Notes on a Minibinder for a STAS/SEC14 Domain-Containing Protein

The surface covered here is mostly a greasy one. The target, a STAS/SEC14 domain-containing protein from Bacteroidota, offers the binder an exposed helix lined with hydrophobic side chains, flanked by a few charged residues and the edge of a strand. The binder is a 65-residue minibinder built from four helices. All structures and binding outcomes below were computed; none was measured.

Target sequence: MKNNLLYKIKKDSKGDYLYIKSDDIITLESKINLLESFKNNKALPRNLRIFDSAGSSKLSFTLSGVRELMKKATEVTEEFDSIKYAIILNTALYVAYVIFAETITANSKFSIKVFSTLKAAKIWLEK
Starting design: DDEEALDVFAELLDEISKENFSNPVQQYEAIKEILKKNSPKIYKRFVQTLEDNDPFRDEDFDEDE

The centre of the site is the target helix carrying Ala92, Val95, Ala96, Ile99 and Phe100. Around it lie Leu63 and Arg67 on a neighbouring helix, Glu102 and Thr103 at the far end, and the stretch from Lys113 to Lys119. In the starting design, binder helix 1 lay along Phe100 and Leu63, helix 2 covered Ala92 and Leu93, and helix 3 sat over the middle, with Phe46 among Ala92, Val95, Ala96 and Ile99. Helix 4 reached the outer edge. Each design below changed the running best, meaning the best design up to that point.

1. The first design carried Asp14Met + Phe46Met. Asp14, on helix 1, lightly brushed the target's Thr62 and Leu63, while Phe46, on helix 3, was buried against Ala92, Val95, Ala96 and Ile99. Once Asp14Met + Phe46Met was introduced, the binder was predicted to become a weaker one, so the starting design remained the running best. The model did not settle on a trustworthy arrangement, so the new contacts cannot be described. Losing the aromatic ring at position 46 may have mattered, but the two edits were not separated.

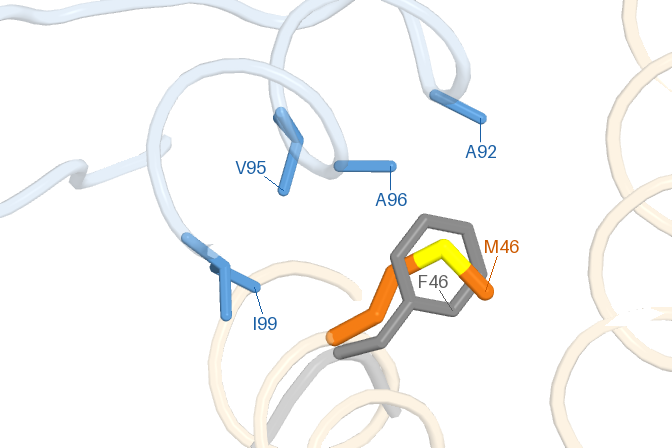
Close-up of Phe46Met, with the old side chain in gray, the new one in orange, and the target's Ala92, Val95, Ala96 and Ile99 in blue. Only one of the repeated predictions is pictured each time, with dashes for its possible hydrogen bonds; a bond that most other predictions lack is treated as absent in the text.

2. The next design carried a single edit, Phe9Met, on helix 1, where Phe9 lay against the target's Phe100. The Phe9Met design probably bound more strongly, by the model's estimate, and it became the running best. Met9 itself held no lasting contact. Binder Ile42 now met Ile99, while Leu13 let go of Ala96 and Tyr97, and Gln27 of Leu93. These contacts do not explain the predicted gain.

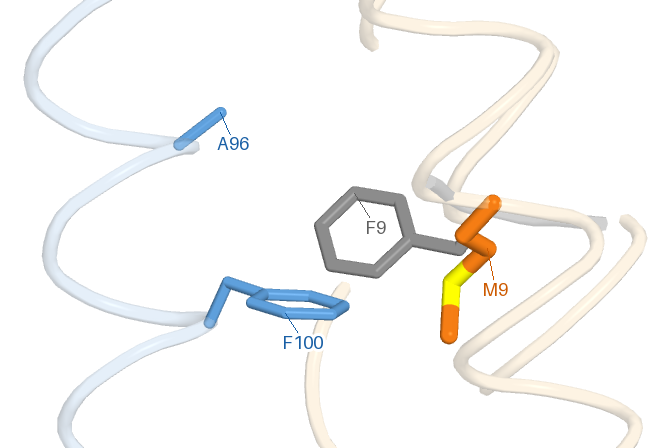
Close-up of Phe9Met beside the target's Ala96 and Phe100.

3. This design combined Asp7Gln + Arg45Gln + Asp54Leu + Asp62Thr. Asp7, on helix 1, formed a salt bridge with the target's Arg67. Arg45, on helix 3, lay against Ile99 and Lys113, paired with Glu102, and used its side chain to hydrogen-bond the backbone of Val114, despite the like charge of Lys113 nearby. Asp54 and Asp62, on helix 4, touched nothing lasting. According to the prediction, the four edits made the binder worse at holding the target, and the running best stood. Gln7 only skimmed Arg67. Gln45 kept Ile99 and a hydrogen bond to Glu102, but not the Val114 bond. The likeliest reason is the loss of charge facing Arg67 and Glu102.

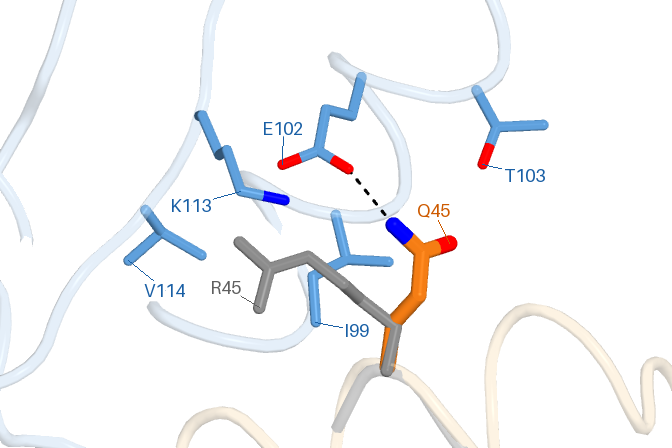
Close-up of Arg45Gln with the target's Ile99, Glu102, Thr103, Lys113 and Val114.

4. Here the edits were Leu35Phe + Thr49Val. Leu35, on helix 2, had no lasting contact with the target. Thr49, on helix 3, rested on Val95 and Phe115, and its backbone hydrogen-bonded Ser116. The predicted binding call was improved relative to the running best, and this design took its place. Phe35 now reached Ala96 and Phe100, while Val49 kept everything Thr49 had. Leu13 regained Ala96 and Ser17 met Leu93, though Asp14 lost a hydrogen bond to the backbone of Leu63. The larger aromatic side chain at 35 probably helped by covering more greasy surface, but the pair was not split.

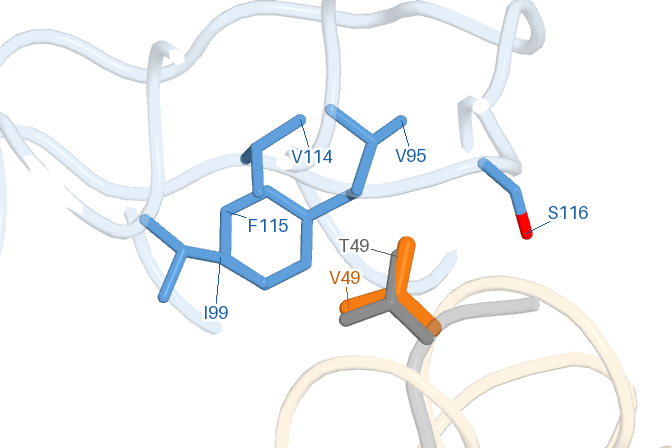
Close-up of Thr49Val with the target's Val95, Ile99, Val114, Phe115 and Ser116.

5. This design joined Leu6Met + Ala10Glu + Leu50Met. On helix 1, Leu6 lay against the target's Phe100 and Thr103, and Ala10 against Phe100. On helix 3, Leu50 sat on Ala92 and Val95. For this design, the interface with the target was predicted to bind better, and it became the running best. Met6 and Met50 kept the contacts of the leucines they replaced. Glu10 moved to Leu63 and formed a salt bridge with Arg67, while Ser17 lost Leu93. The new pairing of opposite charges is a plausible source of the gain, though no edit was tested alone.

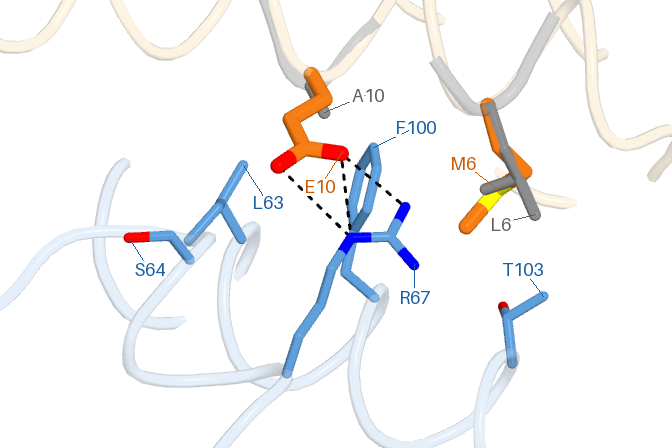
Close-up of Leu6Met and Ala10Glu with the target's Leu63, Ser64, Arg67, Phe100 and Thr103.

6. The single edit Phe46Asn returned to the middle of helix 3, where Phe46 was surrounded by the target's Ala92, Val95, Ala96 and Ile99. The predicted affinity conferred by Phe46Asn trailed that of the running best by a wide margin, and the edit was dropped. No dependable arrangement emerged, so Asn46 cannot be assigned contacts. A small polar side chain is probably a poor substitute for an aromatic ring in such greasy surroundings.

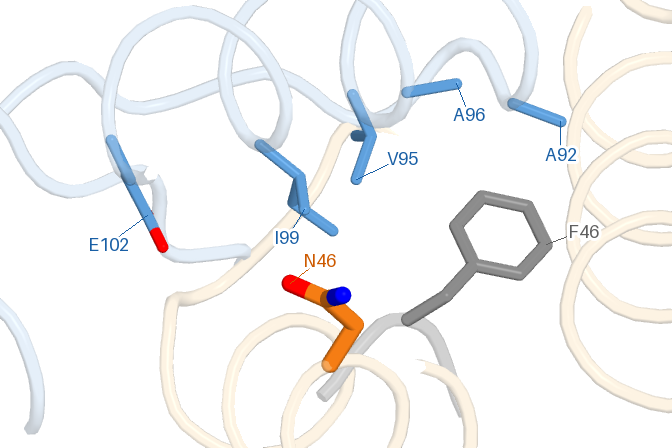
Close-up of Phe46Asn, the variant laid onto the earlier design's pose, with the target's Ala92, Val95, Ala96, Ile99 and Glu102.

7. This design carried Gln27Asn + Phe35Met + Arg45Asn. Gln27, on helix 2, grazed the target's Thr91, Ala92 and Leu93. Phe35, also on helix 2, covered Ala96 and Phe100. Arg45 held Ile99, the salt bridge to Glu102 and the bond to the backbone of Val114. Once the three edits were introduced, the binder was predicted to become a much weaker one, and the running best was kept. Asn27 touched nothing lasting, Met35 kept Ala96 but not Phe100, and Asn45 kept Ile99 and a hydrogen bond to Glu102. Leu13 also left Ala96. The shorter, uncharged Asn45 probably could not replace arginine's pairing, though the other edits may share the blame.

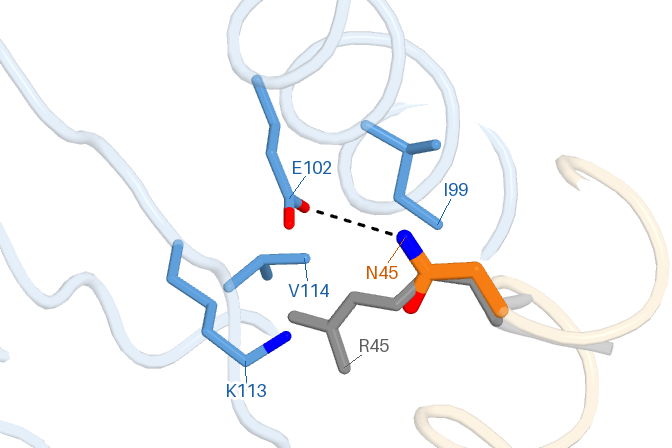
Close-up of Arg45Asn with the target's Ile99, Glu102, Lys113 and Val114.

8. A single edit, Phe61Asp, tested the end of helix 4, where Phe61 just grazed the target's Leu118. The Phe61Asp design probably bound about as strongly as the running best, by prediction, and was not carried forward. Asp61 made no lasting contact. The likely reason is simply that little was there to lose.

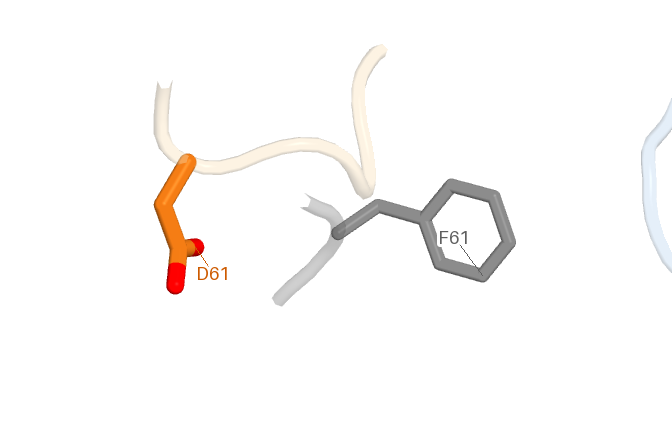
Close-up of Phe61Asp, the old binder laid onto the new pose, with no target residue close enough to be drawn.

9. This design combined Ile42Met + Pro55Glu + Asp58Ala + Glu65Gln. Ile42, on helix 3, lay against the target's Ile99. Pro55 and Asp58, on helix 4, and Glu65, in the tail, had no lasting contact. According to the prediction, these edits made the binder better at holding the target, and the design became the running best. Met42 met both Ile99 and Phe100, while the other three new residues still touched nothing. The longer, flexible methionine probably contributed through that extra reach, although effects from the other edits cannot be excluded.

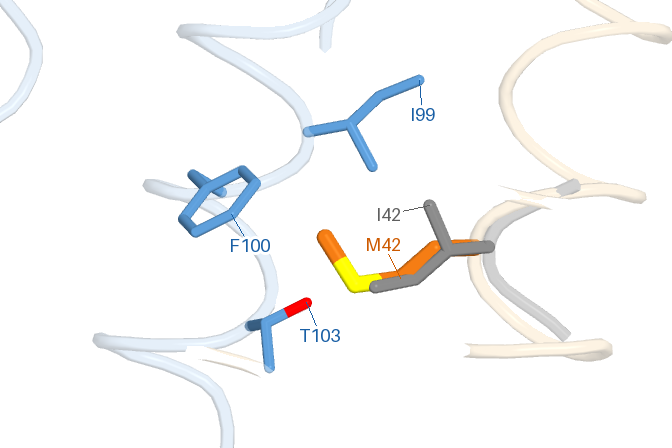
Close-up of Ile42Met with the target's Ile99, Phe100 and Thr103.

10. The edits here were Glu10Pro + Phe35Tyr. Glu10, within helix 1, rested on the target's Leu63 and Phe100 and paired with Arg67. Phe35, on helix 2, covered Ala96 and Phe100. The predicted binding call was strongly weakened relative to the running best, which was retained. Pro10 kept its two greasy neighbours but not the salt bridge. Tyr35 stayed on Ala96 and hydrogen-bonded its backbone, but left Phe100. Met6 shifted to meet Ile104 and to hydrogen-bond Arg67 through its own backbone. Proline is a poor fit inside a helix and carries no charge for Arg67, which may account for much of the drop.

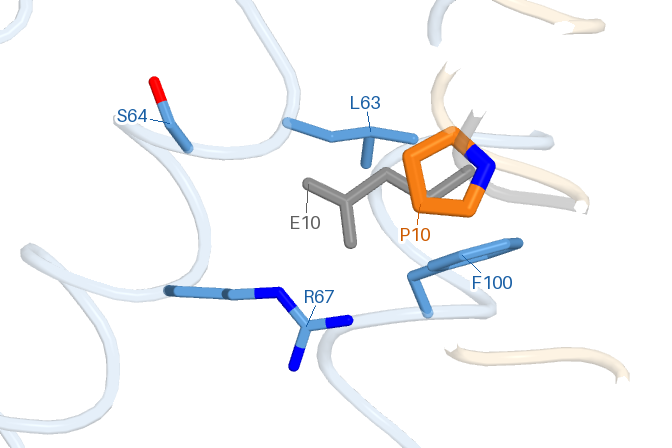
Close-up of Glu10Pro with the target's Leu63, Ser64, Arg67 and Phe100.

11. This design carried Met6Ala + Leu13Gly + Arg45His + Met50Trp. On helix 1, Met6 touched the target's Phe100 and Thr103, and Leu13 touched Leu63, Ala96 and Phe100. On helix 3, Arg45 held Ile99, Glu102 and the backbone of Val114, and Met50 lay on Ala92 and Val95. For this design, the interface with the target was predicted to bind far worse, and the running best stayed. The whole binder shifted. Ala6 merely skimmed Arg67, Gly13 touched nothing, and His45 kept Ile99 and a hydrogen bond to Glu102 while leaning on Lys113. Trp50 spread over Asn90, Thr91, Ala92 and Val95, but Glu10 left Leu63 and Phe100. Trimming two greasy side chains on helix 1 probably cost more than the tryptophan returned.

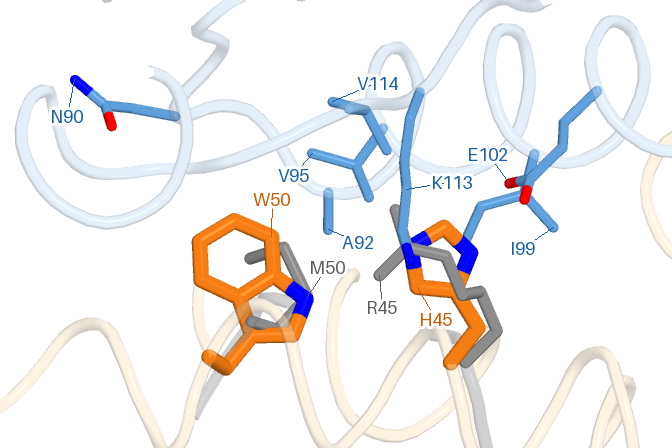
Close-up of Arg45His and Met50Trp with the target's Asn90, Ala92, Val95, Ile99, Glu102, Lys113 and Val114.

12. The edits were Met9Arg + Met42Gln + Phe56Leu + Phe61Arg. Met9, on helix 1, now lay against the target's Phe100. Met42, on helix 3, covered Ile99 and Phe100. On helix 4, Phe56 sat on Thr117 and Lys119, and Phe61 skimmed Lys21 and Ser53. The predicted affinity conferred by these edits trailed that of the running best by a large margin, so none was kept. Arg9 and Arg61 held nothing, Gln42 kept Ile99 and hydrogen-bonded Thr103, and Leu56 only grazed Asn90 and Ser116. Asn53 gained hydrogen bonds there, but Leu13 lost Phe100 and Phe46 lost Ala96. Charged and polar side chains probably suit the surface around Phe100 poorly.

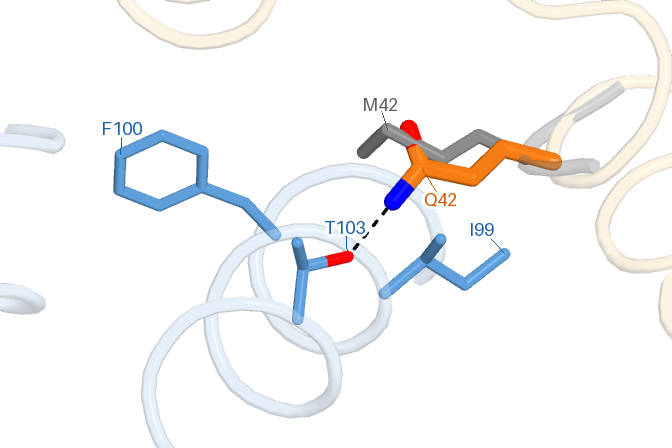
Close-up of Met42Gln with the target's Ile99, Phe100 and Thr103.

13. This design joined Asp7Gln + Ile16Val + Ile31Phe + Arg57Glu. On helix 1, Asp7 skimmed the target's Arg67 and Ile16 skimmed Leu93. Ile31, on helix 2, lay on Ala92 and Leu93, and Arg57, on helix 4, brushed Thr117. Once the four edits were introduced, the binder was predicted to become a weaker one, and the running best held. Gln7 still skimmed Arg67, and Val16 touched nothing. Phe31 added Ala96, Glu57 settled on Thr117 and Lys119, and Met42 met Thr103, while Leu13 lost Ala96. The contacts do not explain the predicted drop.

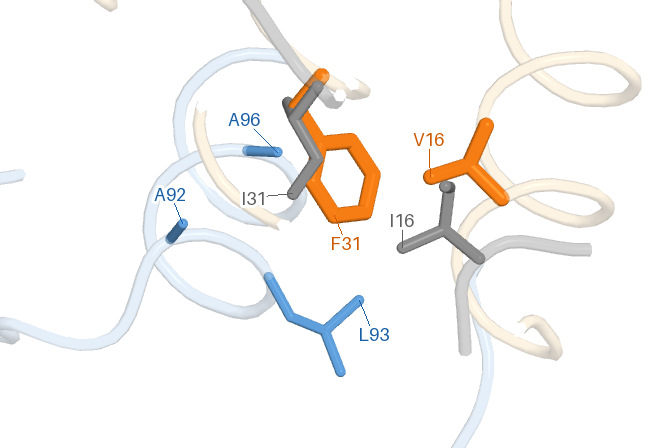
Close-up of Ile16Val and Ile31Phe with the target's Ala92, Leu93 and Ala96.

14. Here the edits were Met9Ser + Arg57Gln. Met9 lay against the target's Phe100, and Arg57 brushed Thr117. The design probably bound less strongly, by prediction, and the running best was unchanged. Neither Ser9 nor Gln57 held a lasting contact. Serine is small and polar, so it probably left Phe100 less well covered.

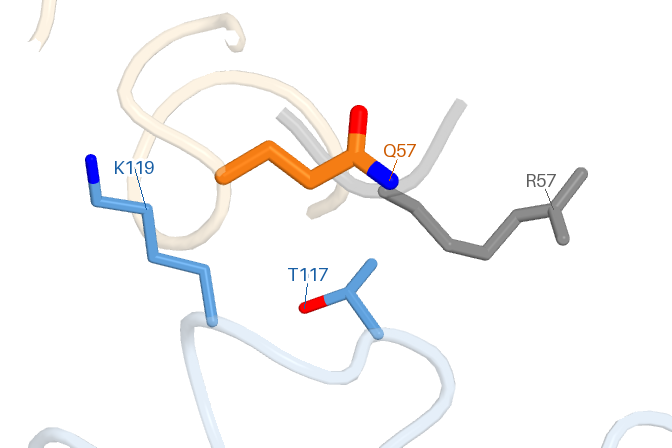
Close-up of Arg57Gln, the old binder laid onto the new pose, with the target's Thr117 and Lys119.

15. This design carried Met9Ser + Phe56Tyr + Gln65His. Met9 covered the target's Phe100, Phe56 sat on Thr117 and Lys119, and Gln65, in the tail, touched nothing lasting. According to the prediction, the edits made the binder worse at holding the target, and they were set aside. Ser9 again lost Phe100, Tyr56 exchanged Lys119 for Leu118, His65 made no contact, and Ser17 met Leu93. The uncovered Phe100 is again the likeliest cause, though Phe56Tyr may have contributed.

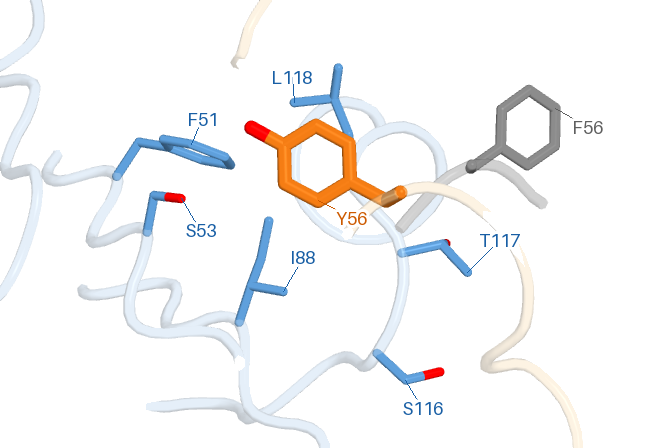
Close-up of Phe56Tyr, the old binder laid onto the new pose, with the target's Phe51, Ser53, Ile88, Ser116, Thr117 and Leu118.

16. The edits were Lys44Arg + Asp54Glu + Phe61Asp. Lys44, on helix 3, and Asp54, on helix 4, had no lasting contact, and Phe61 skimmed the target's Lys21 and Ser53. The predicted binding call was about unchanged relative to the running best, which stayed in place. None of the three new residues held the target. Two of the edits preserved charge, and all lay outside the main contacts, which probably explains the small effect.

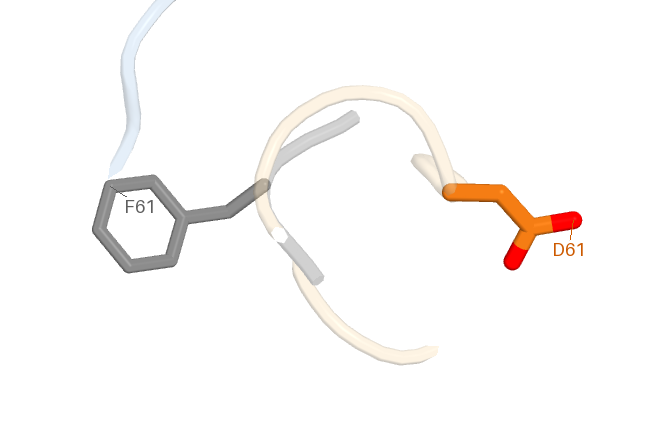
Close-up of Phe61Asp, the old binder laid onto the new pose, with no target residue close enough to be drawn.

17. The single edit Arg57Asn changed helix 4, where Arg57 brushed the target's Thr117. For this design, the interface with the target was predicted to bind about the same, and the running best was kept. Asn57 made no lasting contact. Arginine's light touch was probably worth little.

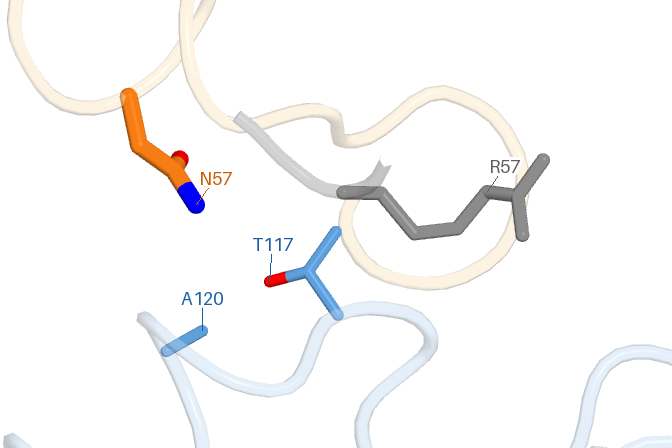
Close-up of Arg57Asn, the old binder laid onto the new pose, with the target's Thr117 and Ala120.

18. This design combined Met9Phe + Met42Trp + Phe56Met. Met9 lay on the target's Phe100, Met42 on Ile99 and Phe100, and Phe56 on Thr117 and Lys119. The predicted affinity conferred by these edits trailed that of the running best by a wide margin. Phe9 kept Phe100, but Trp42 exchanged it for Thr103, with a hydrogen bond there, and Met56 held nothing. Met6 met Ile104 and Ser17 met Leu93, while Leu13 lost Phe100. Tryptophan may be too bulky for position 42, but the edits cannot be separated.

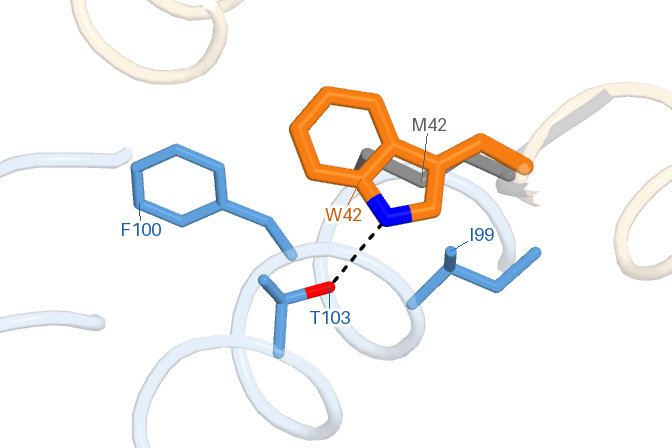
Close-up of Met42Trp with the target's Ile99, Phe100 and Thr103.

The best design overall was therefore the ninth, predicted to bind far better than the starting design.

Final design: DDEEAMDVMEELLDEISKENFSNPVQQYEAIKEIFKKNSPKMYKRFVQVMEDNDEFRAEDFDEDQ

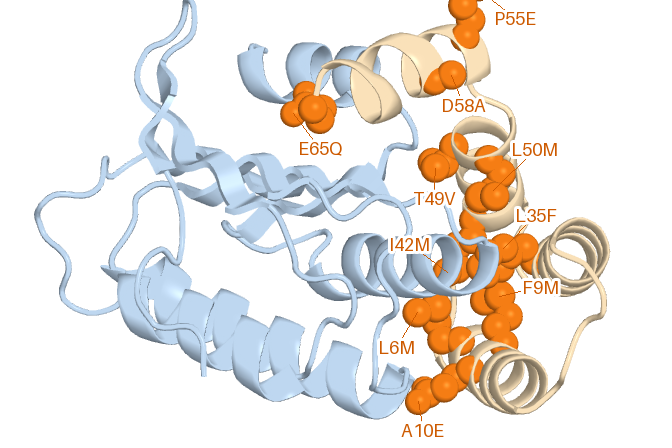
The whole final complex, target in pale blue and binder in pale orange, with the side chains that differ from the start shown as orange spheres.

What this target wants from a binder

The predictions favor a greasy core with charges placed at its rim. Position 46 is the clearest case: it wants phenylalanine among Ala92, Val95, Ala96 and Ile99, and asparagine alone brought a large predicted loss. Around Phe100, methionine was favored over phenylalanine at position 9, and both designs with serine there fell. Methionine at 42 and phenylalanine at 35 arrived in improved designs, while their replacements appeared in weakened ones. Leu13 and Met6 also seem worth keeping greasy, though they were trimmed together.

At the rim, the predictions favor glutamate at 10, facing Arg67, and arginine at 45, facing Glu102. Glutamine, asparagine and histidine at 45 all came in weakened designs, but always with other edits. Valine at 49 and methionine at 50 fit well enough, without proven credit for either. Phe56 is unresolved, because each replacement came with a change at position 9.

Positions 57 and 61 tolerated single changes with little predicted effect, so they are reasonable places to adjust other properties. What to avoid is polar or charged side chains against Phe100, proline within helix 1, and any small polar residue at 46. Extra contacts alone are no guarantee: several weakened designs gained some.